Editing a minibinder against ketosteroid isomerase

A tryptophan sits in a short loop between two leucine-rich helical stretches of bacterial ketosteroid isomerase, forming a hydrophobic site with lysine and arginine nearby. All structures and binding outcomes here are computed, and none comes from an experiment.

Target: MTDPNRAVVERFYHAFAQRDAEAMVACYSDDVVFSDPIFGTLRGADAGDMWRMLLSRAEQLEVHVDDVRANGDSASAHWRASYRFGPRARRVVNDVQARFQLRDGLICHHDDSFALWSWSRQALGLPGLLLGWSPLLQGKVRRQAFEGLRSYQQRRG

Starting binder: DENVDFFREIVDDADESPEEKKRQVRKIREGIKRFLRNKGGELSDEEIREARLMIDVLSEYLARN

The binder has three helices and 65 residues, so every residue numbered 88 or higher belongs to the target. Each variant is made from, and compared with, the parent sequence, meaning the best design so far.

1. What does I10E+G31V do? Predicted affinity decreases, and the variant has no reliable pose. In the parent sequence, I10 on helix 1 lies against target L136, L137 and K140, while G31 on helix 2 grazes W133. A carboxylate among leucines is plausibly costly, but the two edits are not separated.

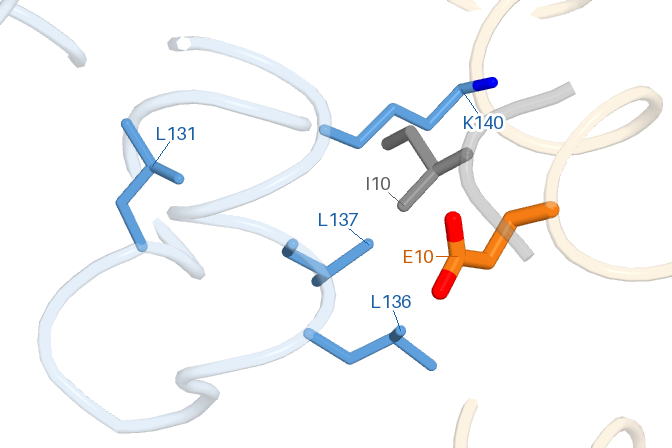
I10E is shown near target L131, L136, L137 and K140, with the old side chain gray, the new one orange and target residues blue. In every panel, a dashed line is a polar contact in that particular model; only those that persist from model to model count as bonds in the text.

2. How do two loop tryptophans, A14W+D15W, fare? Predicted affinity holds about level. W14 rests on target L136, which alanine only brushed, and W15 just reaches R143. Other contacts come and go, perhaps offsetting one another, and the edits are not kept.

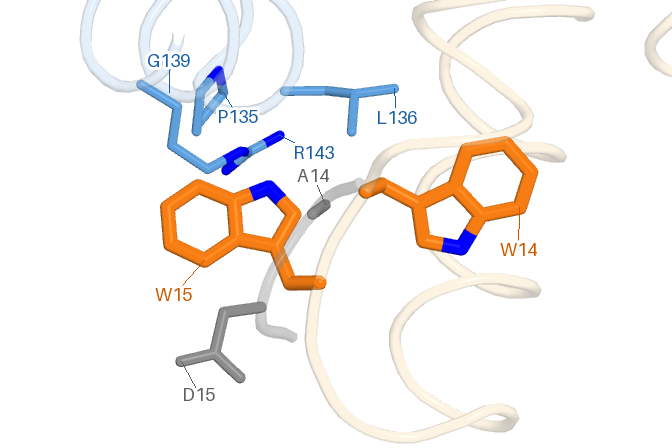
A14W+D15W is shown with target P135, L136, G139 and R143.

3. What follows from F35M+E50S, on helices 2 and 3? Predicted affinity decreases, with no dependable pose. F35 had covered target L129, and E50 had leaned on L126. A flexible methionine and a short serine may offer these leucines less surface, though either edit could be responsible.

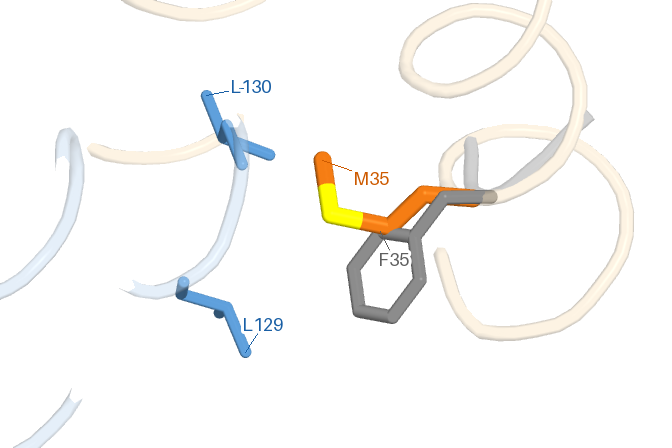
F35M is shown by target L129 and L130, with the variant laid onto the earlier design's pose.

4. Does reversing a charge on helix 1 with E2R matter? Predicted affinity is essentially unchanged, and E2 stays. A salt bridge to target R88 gives way to two neighbouring positive charges, so that bridge appears to contribute little.

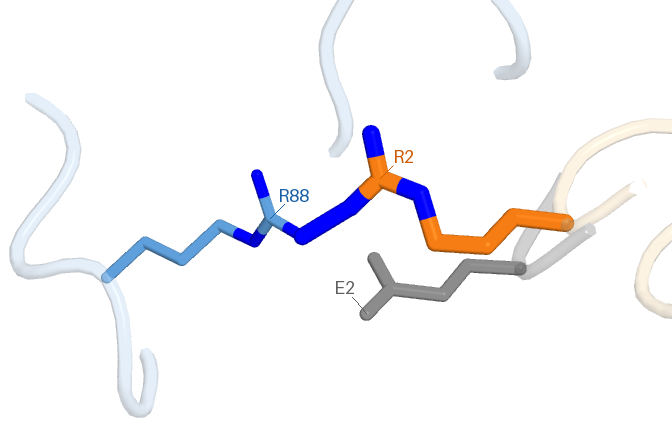
E2R is shown beside target R88.

5. What about D15N+I32L? The pair decreases predicted affinity and leaves the pose uncertain. Loop residue D15 had no lasting contact, whereas I32 on helix 2 met target L130. Leucine's different branching may fit less well, but the lost charge could also matter.

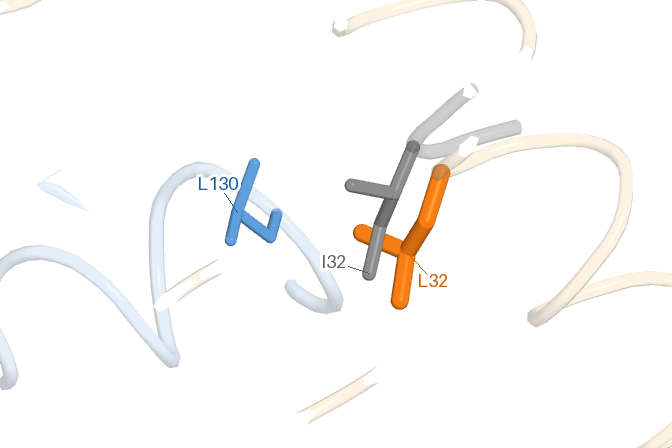
I32L is shown beside target L130.

6. How does the loop edit E16F perform? Predicted affinity increases. Glutamate hardly reached target L136, while phenylalanine lies against both P135 and L136. An aromatic ring probably suits these nonpolar side chains better than a charge does. E16F joins the parent sequence.

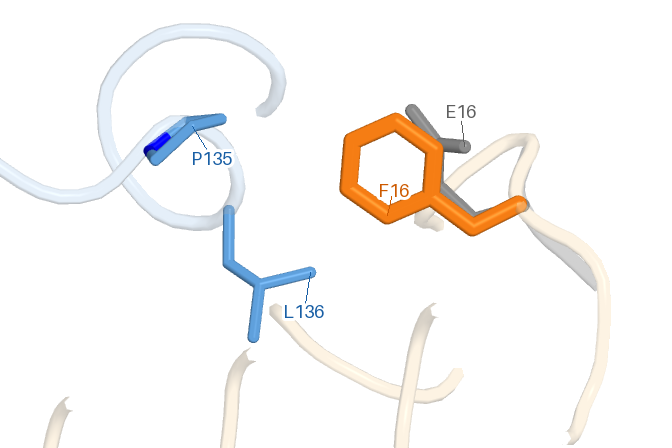
E16F is shown with target P135 and L136.

7. What comes of adding a hydroxyl on helix 1 with F6Y? It increases predicted affinity and is carried forward. The ring keeps target P127, trades L137 for K140 and gains a hydrogen bond to Q144. Tyrosine seems suited to this border between nonpolar and polar surface, and new contacts from binder I10, A14 and M54 may help.

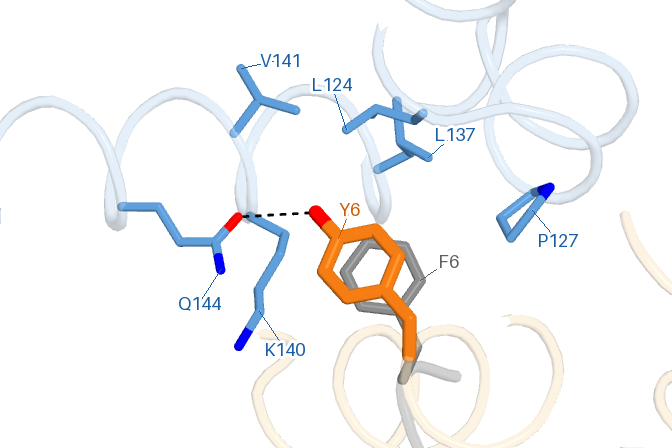
F6Y is shown among target L124, P127, L137, K140, V141 and Q144.

8. How does helix 3 respond to M54F? Predicted affinity decreases, so the edit is set aside. Methionine lay on target L126 and P127, whereas the ring sits on L130 and L131. Giving up the original pair may be the cost in this parent sequence.

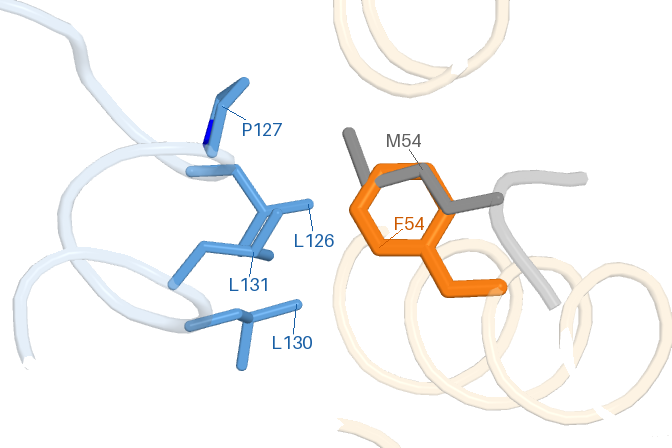
M54F is shown with target L126, P127, L130 and L131.

9. What is the effect of I32V+E47W? There is a large decrease in predicted affinity. V32 still meets target L130, and W47 on helix 3 adds L129 to L126. Elsewhere, however, binder I10 loses L131, and A14 and I28 lose L136. One or both edits may shift how the binder sits, outweighing the local gain.

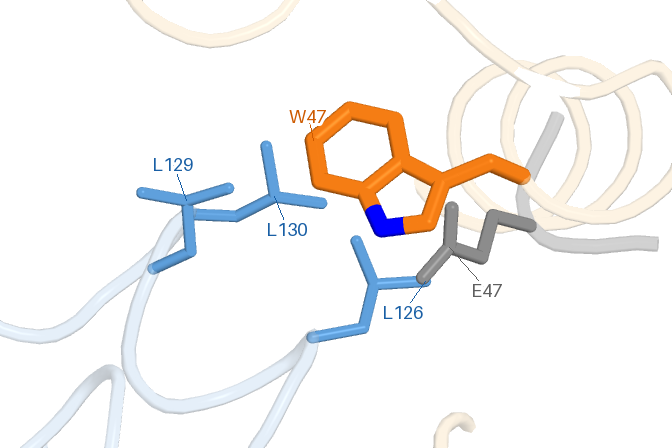
E47W is shown with target L126, L129 and L130.

10. Where does I10S+D13L, on helix 1, lead? Predicted affinity decreases sharply, and no trustworthy pose emerges. I10 had nestled among target L131, L136, L137 and K140. D13 had a salt bridge to K140 and a backbone hydrogen bond with R143. Losing hydrophobic bulk, the charge pair or both could explain the drop.

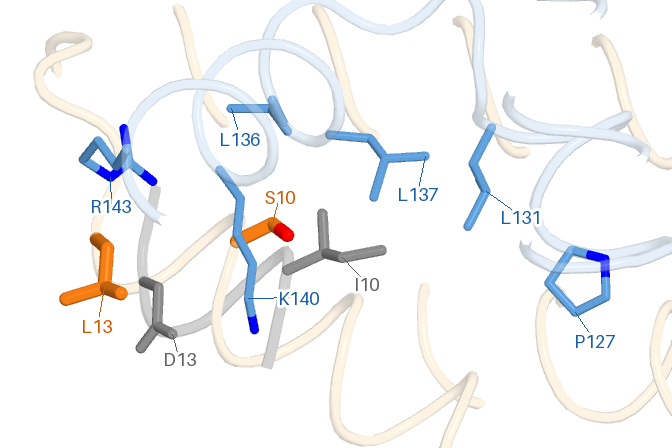
I10S+D13L is shown with target P127, L131, L136, L137, K140 and R143.

11. What happens with F7V+E47Q, on helices 1 and 3? Predicted affinity increases, and both edits are kept. V7 retains target L131 and Q47 retains L126. Binder I32 gains L131, while I10, A14 and I28 give up contacts. These shifts neither clearly explain the gain nor assign it to one edit.

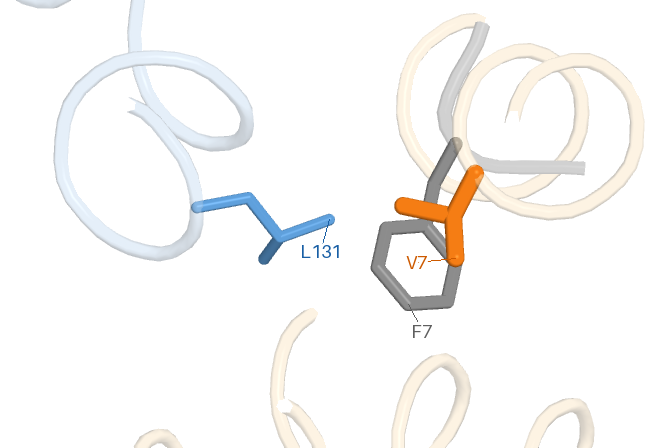
F7V is shown beside target L131.

12. How does D13N+A14V compare? Predicted affinity decreases. N13 keeps the backbone hydrogen bond with target R143 but loses the K140 salt bridge. V14 settles on L136, while Y6 loses its bond to Q144 and V7 leaves L131. The missing charge is a plausible cause, though it is not tested alone.

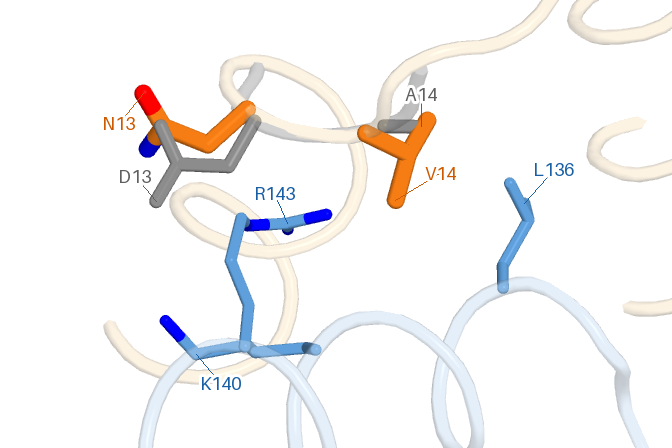
D13N+A14V is shown with target L136, K140 and R143.

13. And the single loop edit A14L? Predicted affinity decreases greatly. Alanine skimmed target L136 and R143, but leucine finds no stable partner. Binder D13 and D15 form salt bridges to R143 as D13's backbone hydrogen bond disappears, suggesting a rearranged loop. Size alone is a poor explanation, since tryptophan was tolerated here in variant 2.

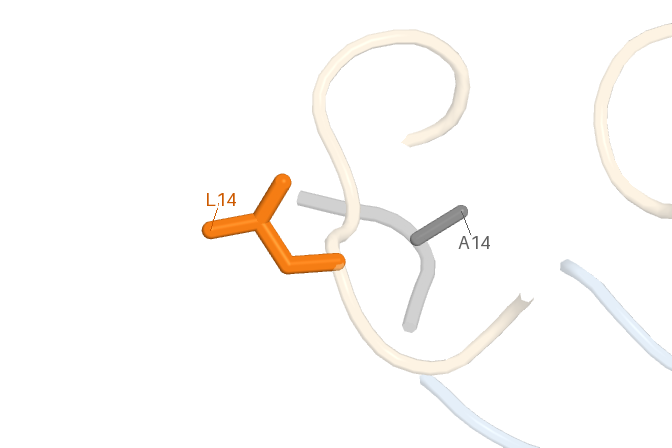
A14L is shown with the old binder laid onto the new pose and no target residue close enough to draw.

14. Does adding a methyl group to helix 2 with G31A make a difference? Predicted affinity stays about the same, and glycine remains. Alanine makes fuller contact with target W133 and binder I28 gains L136, but V7 loses L131, possibly an even trade.

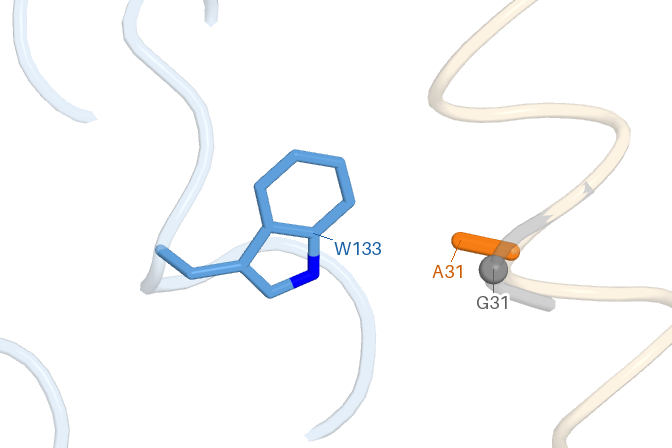
G31A is shown beside target W133.

15. What does I28V+M54F bring? Predicted affinity increases, and both edits enter the parent sequence. The smaller V28 on helix 2 keeps target L131 and W133. F54 holds L126 and P127, which it left in variant 8, and adds L130. Valine may let the ring seat differently, but F7V+E47Q has also arrived since then, so the credit is uncertain.

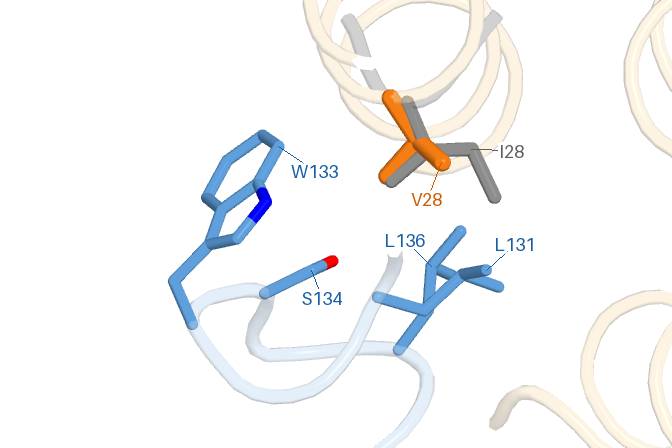
I28V is shown with target L131, W133, S134 and L136.

16. What if D13E lengthens the acid on helix 1? Predicted affinity barely moves, and D13 is retained. Glutamate preserves the salt bridge to target K140 and the backbone hydrogen bond with R143, while also lying along K140. Charge seems to matter more here than length.

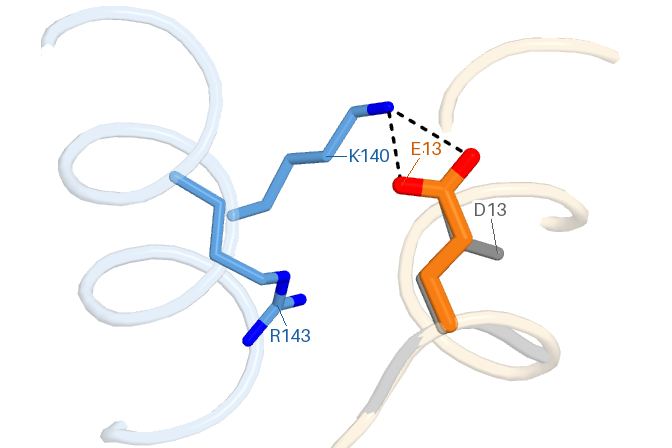
D13E is shown with target K140 and R143.

17. How does helix 2 take V28H+G31V? The result is a decrease in predicted affinity. H28 keeps target L131 and W133, reaches L136 and hydrogen-bonds to S134, while V31 presses on W133. Yet binder V7 loses L131, I10 loses L136 and Q24 loses P135. The added bulk may displace more useful packing.

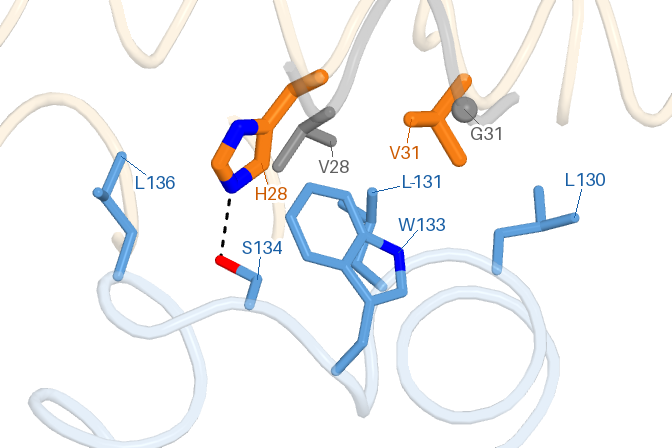
V28H+G31V is shown with target L130, L131, W133, S134 and L136.

18. What results from E2P+D13E? Predicted affinity is about unchanged, so neither edit is adopted. Proline gives up the salt bridge to target R88, while E13 maintains the links to K140 and R143. This agrees with variants 4 and 16.

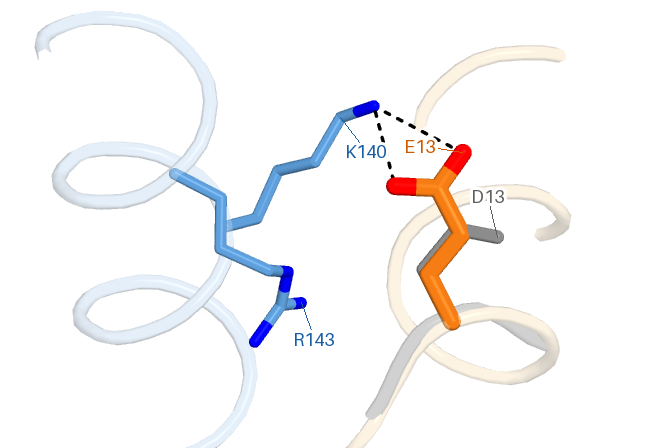
D13E is shown near target K140 and R143.

The best design is variant 15, which carries F6Y+F7V+E16F+I28V+E47Q+M54F. Its predicted affinity is far above that of the start, and its interface is modelled with confidence.

Final binder: DENVDYVREIVDDADFSPEEKKRQVRKVREGIKRFLRNKGGELSDEQIREARLFIDVLSEYLARN

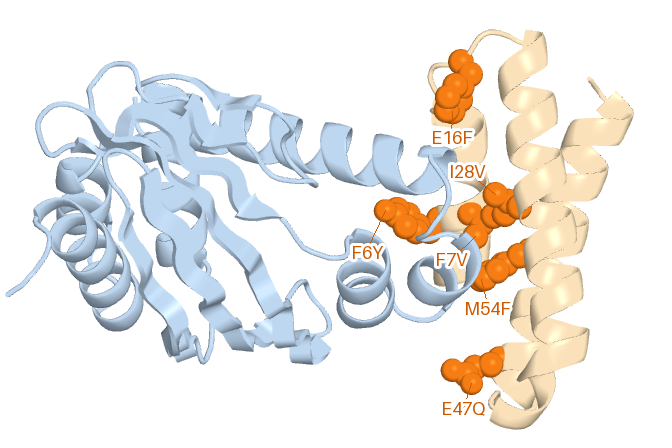
The final complex is shown with the target pale blue, the binder pale orange and side chains that differ from the start as orange spheres.

The predictions favor a hydrophobic binder face over the target's leucines and prolines. I10 covers L136 and L137, V7 and V28 share L131, I32 meets L130, and F35 meets L129 and L130. Glutamines at positions 24 and 47 lie against L136 and L126, respectively. The clearest single gains come from phenylalanine at 16, against P135 and L136, and tyrosine at 6, bonded to Q144. Phenylalanine at 54 is favored only alongside other edits, where it keeps L126 and P127.

Among the charges, the predictions favor an acid of either length at binder position 13, facing target K140, while the bridge to R88 looks dispensable. They argue against leucine at 14. With less certainty, because the edits came in pairs, they also disfavor polar residues at 10, histidine at 28, valine at 31, tryptophan at 47 and the replacements tried for I32 and F35. A new contact appears worth having only if it outweighs the packing it disturbs elsewhere.